# Refining an antibody Fv against an N-acetyltransferase domain-containing protein

Target sequence: MIVTRGDAAQLTASVEELADLLVDTVDGGASVGFLAPLDRAAAVTWWTGRVAAVAAGQLAVWTARDGGRIVGTVSLAFPDKPNSRHRAELVKLMVHRAARGQGLGRTLLTTAEEAAVGAGVTLLHLDTESDSPAEHLYRSSGWSRAGMIPDYAESPAGELRPTTLYYKRVGAGAAYAQDPAEAAAGSLTR

Starting Fv, with each chain numbered sequentially: VH: QVQLQQSGPELVRPGVSVKISCKGSGYTFTDSFMHWVKQSHAKSLEWIGVFIVKLSYANYNQKFKGRATMTVDKSSSTAYMELARLTSEDSAIYYCARSNGSDDNAVNLHYWGQGTSVTVSS VL: DIVLTQSPASLAVSLGQRATISCRASESLLFFGENKLNWFQQKPGQPPKLLISAASNLESGVPARFIGSGSGTDFSLNIHPVEEDDTAMYFCQQLRRNPATFGGGTKLEIK

Structure prediction before any mutation:
Amino acid sequence: MIVTRGDAAQLTASVEELADLLVDTVDGGASVGFLAPLDRAAAVTWWTGRVAAVAAGQLAVWTARDGGRIVGTVSLAFPDKPNSRHRAELVKLMVHRAARGQGLGRTLLTTAEEAAVGAGVTLLHLDTESDSPAEHLYRSSGWSRAGMIPDYAESPAGELRPTTLYYKRVGAGAAYAQDPAEAAAGSLTR
Amino acid sequence: QVQLQQSGPELVRPGVSVKISCKGSGYTFTDSFMHWVKQSHAKSLEWIGVFIVKLSYANYNQKFKGRATMTVDKSSSTAYMELARLTSEDSAIYYCARSNGSDDNAVNLHYWGQGTSVTVSS
Amino acid sequence: DIVLTQSPASLAVSLGQRATISCRASESLLFFGENKLNWFQQKPGQPPKLLISAASNLESGVPARFIGSGSGTDFSLNIHPVEEDDTAMYFCQQLRRNPATFGGGTKLEIK
Repeated sequence: MIVTRGDAAQLTASVEELADLLVDTVDGGASVGFLAPLDRAAAVTWWTGRVAAVAAGQLAVWTARDGGRIVGTVSLAFPDKPNSRHRAELVKLMVHRAARGQGLGRTLLTTAEEAAVGAGVTLLHLDTESDSPAEHLYRSSGWSRAGMIPDYAESPAGELRPTTLYYKRVGAGAAYAQDPAEAAAGSLTR
Repeated sequence: QVQLQQSGPELVRPGVSVKISCKGSGYTFTDSFMHWVKQSHAKSLEWIGVFIVKLSYANYNQKFKGRATMTVDKSSSTAYMELARLTSEDSAIYYCARSNGSDDNAVNLHYWGQGTSVTVSS
Repeated sequence: DIVLTQSPASLAVSLGQRATISCRASESLLFFGENKLNWFQQKPGQPPKLLISAASNLESGVPARFIGSGSGTDFSLNIHPVEEDDTAMYFCQQLRRNPATFGGGTKLEIK
């Protein structure tokens, strides 16, 4: 299992595989912004926009490969506002159903967290479907629950579900923490 | 041997459009990220945008969005940049430049066209 | 937009001496351990030529007398020894955030 950050050229070459991972994730019931069934061509189009965001310095994408096949991914989104350079959003943490149960979700999360420190980020945040299995990942990884928003997004099956907001102070931001709420469990992020 | 050959000089009136071509040879055209750069009389350089040829996707400097349109013709290995509603401030040399589309980086401009002079006169 | 300030705007250097060109960025160009700053040379009548990528990586075919250094917001290009062929404009470019931007340029002349 090899985890690497993709530049725009590398991700351009991988768009079809990334689309397959997104389709698998949606077909598996994860709330990542799409309804099932997800058309593969639509997934390719969506990833095309993500490659452009990487080229623009607005997004960083990691891929996990097993035997040359992409089986997982995680992204960091960087705000373009001058007063928000210190924070990043963790998005689209996805593990292929065939690769689950091997700790890859934690590996990807840890990779993104460590990379965020190296990018000068002091605050990470995410939202995830409430009561999803991934909340355990985030809580056990030191993320703090900040609240819940009801009726936030439809599941792939079309049912409105709430989202739970999490945050984590990292790097120099962790040194400023005065009362980090105990955080555990996470999920696939939106 | 990588070459980018641009169309010739343009003399145009204010308010019209100009379309510049950039024909590539010596490489796999679909692997390229094709950039466009403006150089004004003061020698200042401005990035206009990049076209990701494999994905047929254009990403623009916001300053030029809505006026600049980048396209490609894959069959002729030619990139185009059209700039609309020209003013005297658009008088400049316009370059196409490409990065290697492999493991190096989509943004390092290793190969440049010879430049196309555009003069906007009233 | 990230502003790149080059200094000096021009300099004249004797053959064989050292030329130093400064580029200062309005915010850090460091991204995942790499400084997203390039240096270009533009000789009269020619398009720009990439000399150095990632602040210090010398591009293929570029003489070793060109040395890029710096990190974060402060960068320099050193040329030593300066040769007659080095008469050109020199530009820094940042790639950390869209739009990519260039410094205003530094004209190098050989006395």

All structures and binding changes described here are computed predictions, not measurements.

## 1. Heavy-chain L55N/light-chain N98F

Heavy-chain L55, in CDR-H2, rests on target T12, V15, T48 and V51. Light-chain N98, in CDR-L3, lies against target A56 and hydrogen-bonds with it, backbone to backbone.

L55N/N98F is predicted to weaken binding, so the starting design remains the parent, the design each variant is built from. N55 reaches only target T48, while F98 touches target A55 and A56 without the hydrogen bond. A polar amide probably suits leucine's largely nonpolar patch poorly, but either replacement could be responsible.

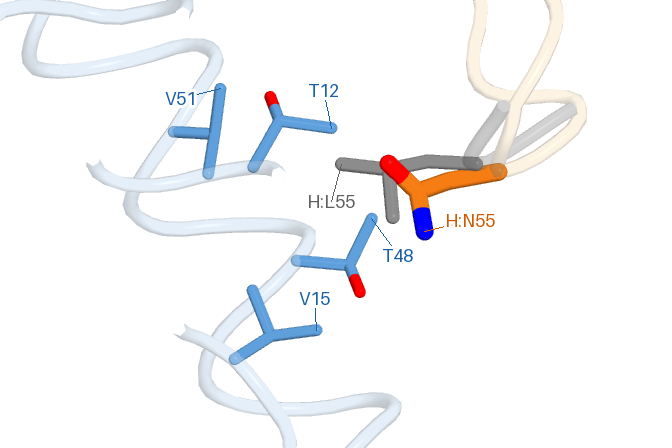
Heavy-chain L55N beside target T12, V15, T48 and V51, with the old side chain gray, the new one orange and target residues blue. In every panel, a dashed line is a polar contact in that particular model; the description keeps to bonds found in a majority of the models.

## 2. Heavy-chain L55T/light-chain F31E

This variant replaces the same leucine along with light-chain F31, a CDR-L1 residue that leans on target F78.

Predicted binding is sharply down against the parent, and the variant is discarded. It has no reliable modelled placement, so its contacts are unknown. Shortening the leucine and swapping a ring for a charge may each remove hydrophobic packing.

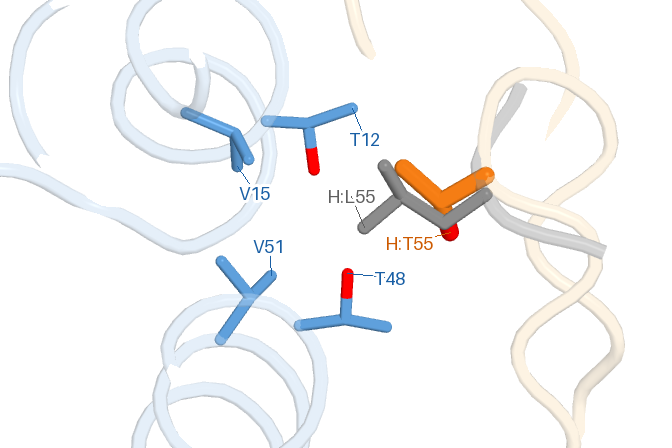
Heavy-chain L55T, with the variant laid onto the parent's pose, near target T12, V15, T48 and V51.

## 3. Heavy-chain K54R/D103E

K54, in CDR-H2, sits against target T12, and D103, in CDR-H3, only grazes target D7.

After K54R/D103E, the binder is expected to hold the target about as tightly as the parent does, and the parent stays. R54 still meets target T12, while E103 finds no lasting partner. Both replacements preserve charge and seem to leave the interface much as it was.

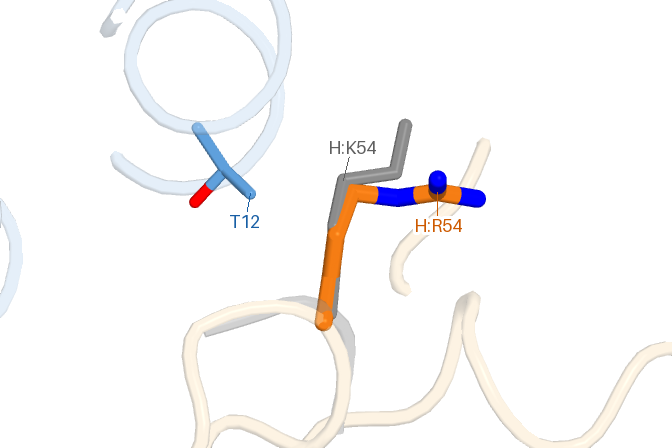
Heavy-chain K54R beside target T12.

## 4. Heavy-chain F33Y/D103N

F33, in CDR-H1, covers the target's helical A8 and A9. Here it gains a hydroxyl, while D103, near target D7, loses its charge.

Judged against the parent, this variant's predicted hold is looser, and it is dropped. Y33 hydrogen-bonds to target T12 and the A8 backbone but no longer packs against A9. The backbone of N103 bonds to target D7, and that of heavy-chain G101 to the target A9 backbone. Added hydrogen bonds do not guarantee a gain, perhaps because burying polar groups costs them their bonds to water.

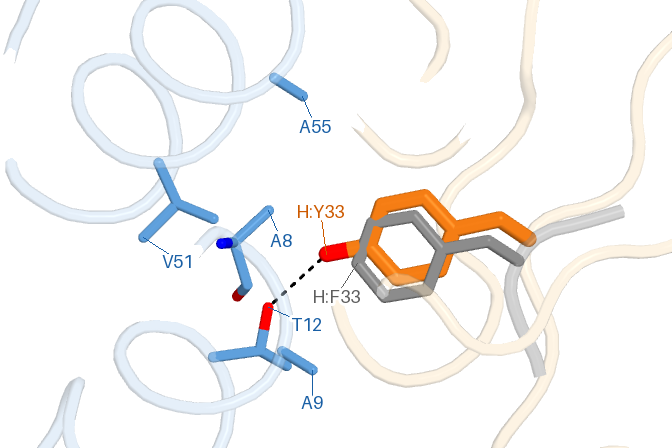
Heavy-chain F33Y among target A8, A9, T12, V51 and A55.

## 5. Heavy-chain S102R

S102, in CDR-H3, has no consistent contact with the target.

The S102R variant's modelled binding parallels the parent's, so the serine is kept. Arginine finds no partner either, which likely explains why the added size and charge matter so little.

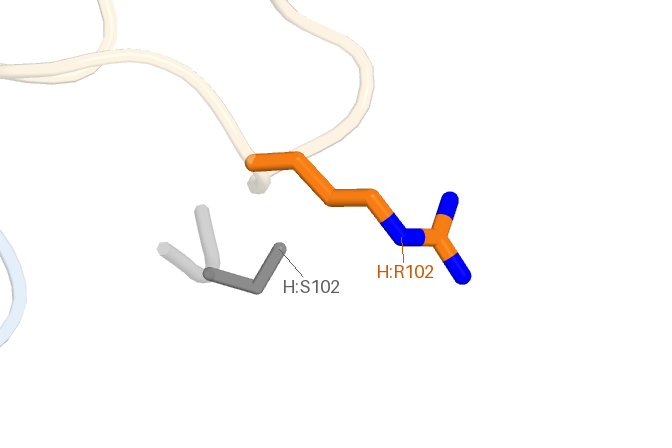
Heavy-chain S102R, with the old binder laid onto the new pose and no target residue near enough to draw.

## 6. Light-chain R96G

R96, in CDR-L3, hydrogen-bonds to the backbone of G57 in a target loop.

With R96G introduced, predicted affinity falls, and the arginine stays. Glycine merely brushes target G57, and a new backbone bond between heavy-chain G101 and target A9 does not compensate. The lost bond is the likely cause, though glycine may also loosen the CDR.

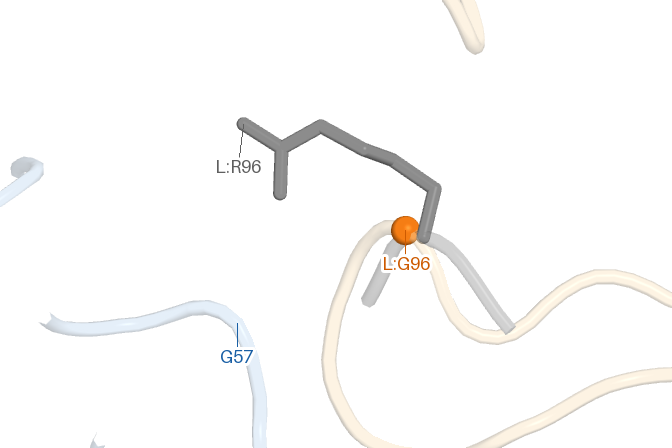
Light-chain R96G beside target G57.

## 7. Heavy-chain I52T/G101I

I52, in CDR-H2, lightly touches target T12 and V51, and G101, in CDR-H3, skims target A9.

I52T/G101I greatly weakens predicted binding and is set aside. T52 remains marginal, and I101 now presses on target A9 and T12. However, heavy-chain L55 loses target V51 and heavy-chain Y57 loses target A52, suggesting that one or both replacements unsettle CDR-H2.

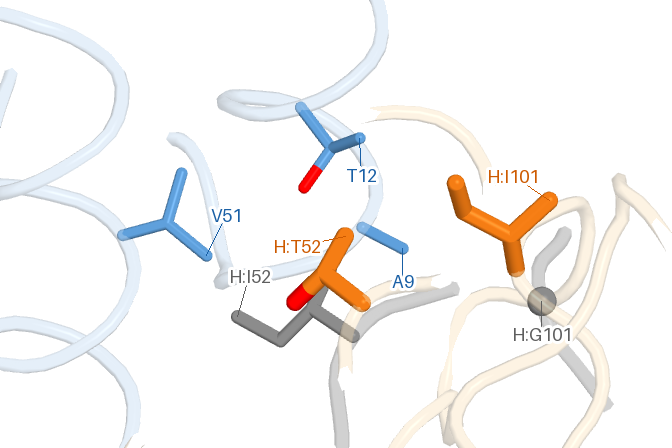
Heavy-chain I52T/G101I near target A9, T12 and V51.

## 8. Heavy-chain F33I

The ring covering target A8 and A9 becomes a branched aliphatic side chain.

Computed binding is far down against the parent, which is retained. No dependable pose emerges, but this lone replacement shows that hydrophobicity is not enough here. A flat ring probably fits over the small alanines better than isoleucine does.

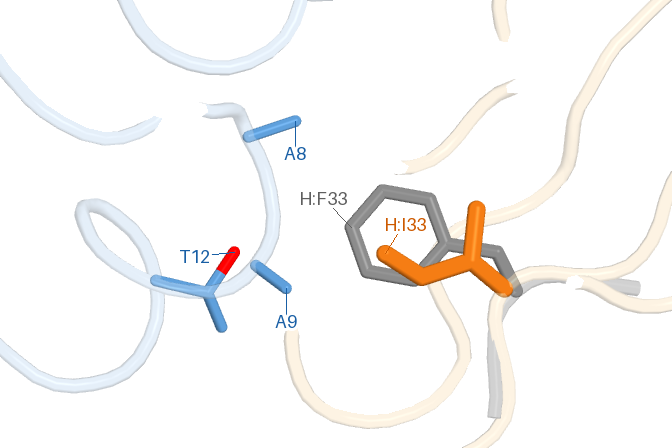
Heavy-chain F33I near target A8, A9 and T12.

## 9. Heavy-chain F33L/light-chain F32M

Alongside heavy-chain F33, this variant replaces light-chain F32 in CDR-L1. That ring nestles among target R5, A60 and W62 on strands, F78 on a loop, and helical A115 and A119.

After F33L/F32M, the binder is predicted to hold on far more loosely than the parent, and neither replacement is kept. The pose is again uncertain. Flexible side chains may fill these sites less well than rings, although the effect of F32M cannot be separated from that of F33L.

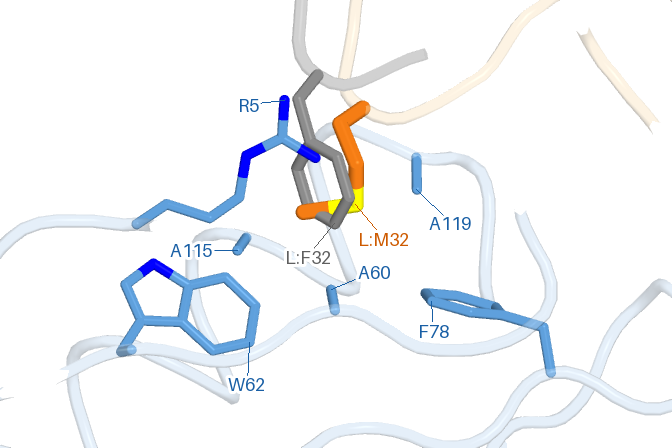
Light-chain F32M among target R5, A60, W62, F78, A115 and A119.

## 10. Heavy-chain D104S/V107N

Both positions lie in CDR-H3, where D104 grazes target D7 and V107 makes no stable contact.

Judged against the parent, the D104S/V107N variant's predicted hold is firmer, and it becomes the new parent. N107 hydrogen-bonds to the backbone of target A55, while S104 stays at the fringe of target D7. The new bond and the removal of a negative charge near an aspartate could both help, but neither replacement is tested alone.

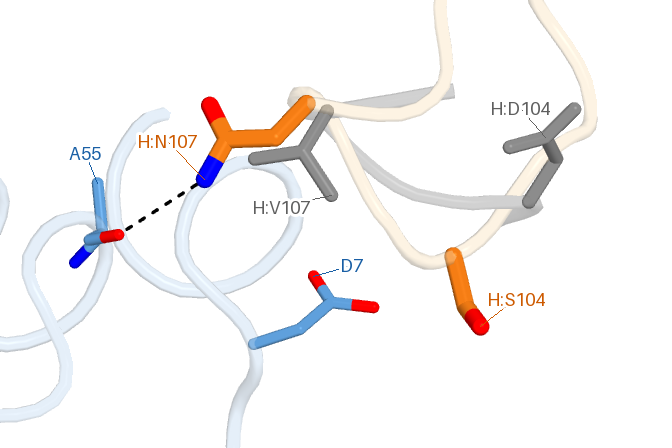
Heavy-chain D104S/V107N with target D7 and A55.

## 11. Light-chain N98Q

N98, which packs against target A56 and shares a backbone hydrogen bond with it, is lengthened by one methylene.

The N98Q variant outperforms the parent in predicted binding and takes its place. Q98 keeps the old contacts and adds a hydrogen bond to the target A55 backbone, probably thanks to its longer reach. The phenylalanine tried earlier has no side-chain donor to offer.

Elsewhere, heavy-chain N59 bonds to the target A52 backbone, light-chain F31 reaches target A119, and light-chain F32 forms a backbone bond with target G118. Light-chain R97 gives up a bond to the target P79 backbone.

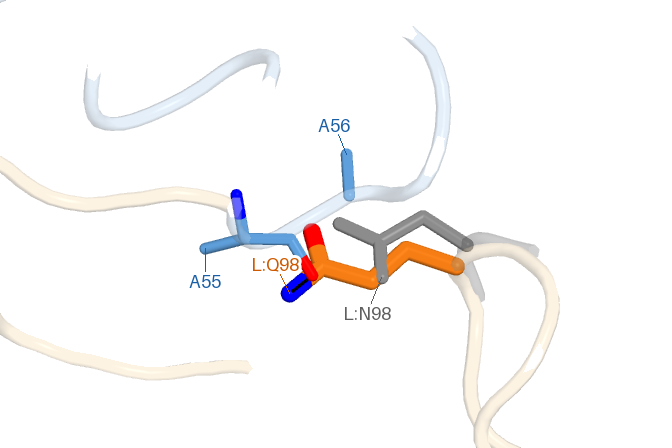
Light-chain N98Q beside target A55 and A56.

## 12. Heavy-chain G101M

G101, just touching target A9, acquires a long, flexible side chain.

With G101M introduced, predicted affinity holds steady, so the glycine remains. M101 lies against target A9 and T12, as isoleucine did. The contacts do not explain why this extra packing brings no gain.

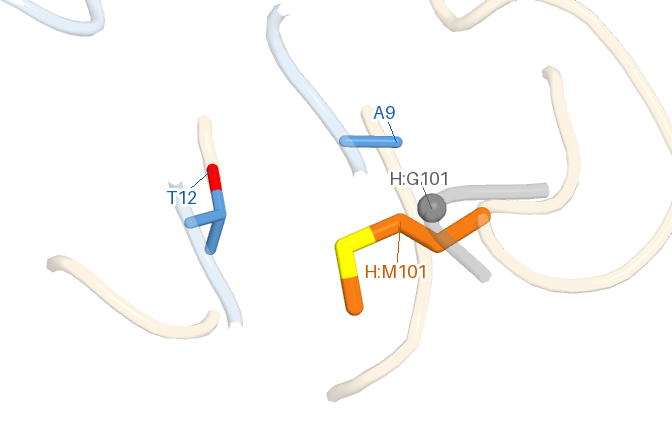
Heavy-chain G101M beside target A9 and T12.

## 13. Heavy-chain I52W/A106L

In the current parent, I52 rests on target A52, and A106, in CDR-H3, brushes target A8 and A9.

I52W/A106L severely weakens predicted binding and is rejected. W52 contacts target V51 and A52, L106 covers target A8 and A9, and light-chain R97 regains its bond to target P79. But heavy-chain F33 loses both alanines, and heavy-chain K54 leaves target T12. The added bulk appears to displace established contacts.

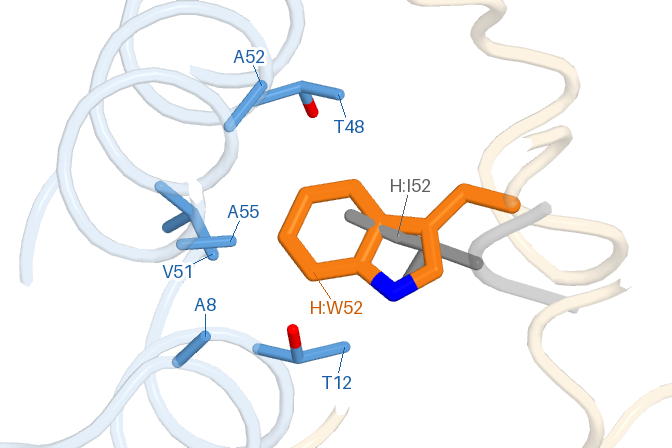
Heavy-chain I52W among target A8, T12, T48, V51, A52 and A55.

## 14. Light-chain L30S

L30, in CDR-L1, does not regularly touch the target.

Predicted binding is flat against the parent, which stays. S30 is similarly unengaged. Light-chain F31 loses target A119 and light-chain F32 loses its bond to target G118, suggesting that these contacts contribute little.

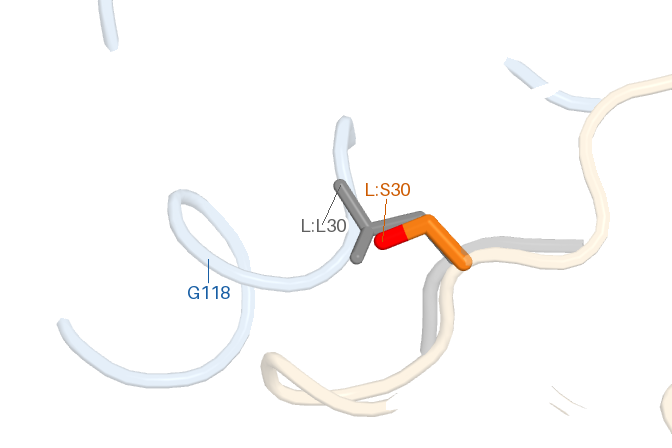
Light-chain L30S near target G118.

## The resulting design

The best design is variant 11, carrying heavy-chain D104S/V107N and light-chain N98Q. Its interface is modelled confidently, and its predicted binding is far better than the starting design's.

Final sequence: VH: QVQLQQSGPELVRPGVSVKISCKGSGYTFTDSFMHWVKQSHAKSLEWIGVFIVKLSYANYNQKFKGRATMTVDKSSSTAYMELARLTSEDSAIYYCARSNGSDSNANNLHYWGQGTSVTVSS VL: DIVLTQSPASLAVSLGQRATISCRASESLLFFGENKLNWFQQKPGQPPKLLISAASNLESGVPARFIGSGSGTDFSLNIHPVEEDDTAMYFCQQLRRQPATFGGGTKLEIK

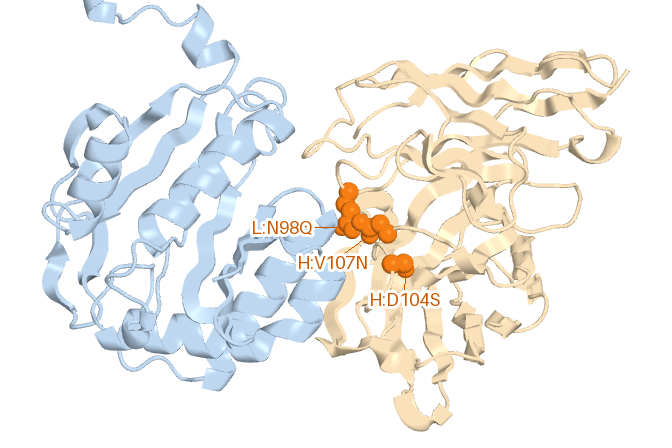
The final complex, with the target pale blue, the binder pale orange and side chains that differ from the start as orange spheres.

## What this target wants

The predictions favor nonpolar packing on the target's helices: phenylalanine at heavy-chain 33 over A8 and A9, and leucine at heavy-chain 55 against T12, V15, T48 and V51, with heavy-chain Y57 alongside. They also support keeping light-chain F31 and F32 around target F78 and W62, although these rings and the leucine are only replaced in pairs with other residues. Light-chain E27 forms a salt bridge with target R85, but its value is untested.

The predicted gains accompany amides that reach the target backbone at A55, namely light-chain Q98 and heavy-chain N107, the latter paired with a neutral serine at heavy-chain 104. Light-chain R96 is similarly favored for its bond to target G57.

The predictions argue against aliphatic substitutes for heavy-chain F33, short polar residues at heavy-chain 55, and combined bulk at heavy-chain 52 and 106. The single replacements at heavy-chain 101 and 102 and light-chain 30 offer no expected benefit.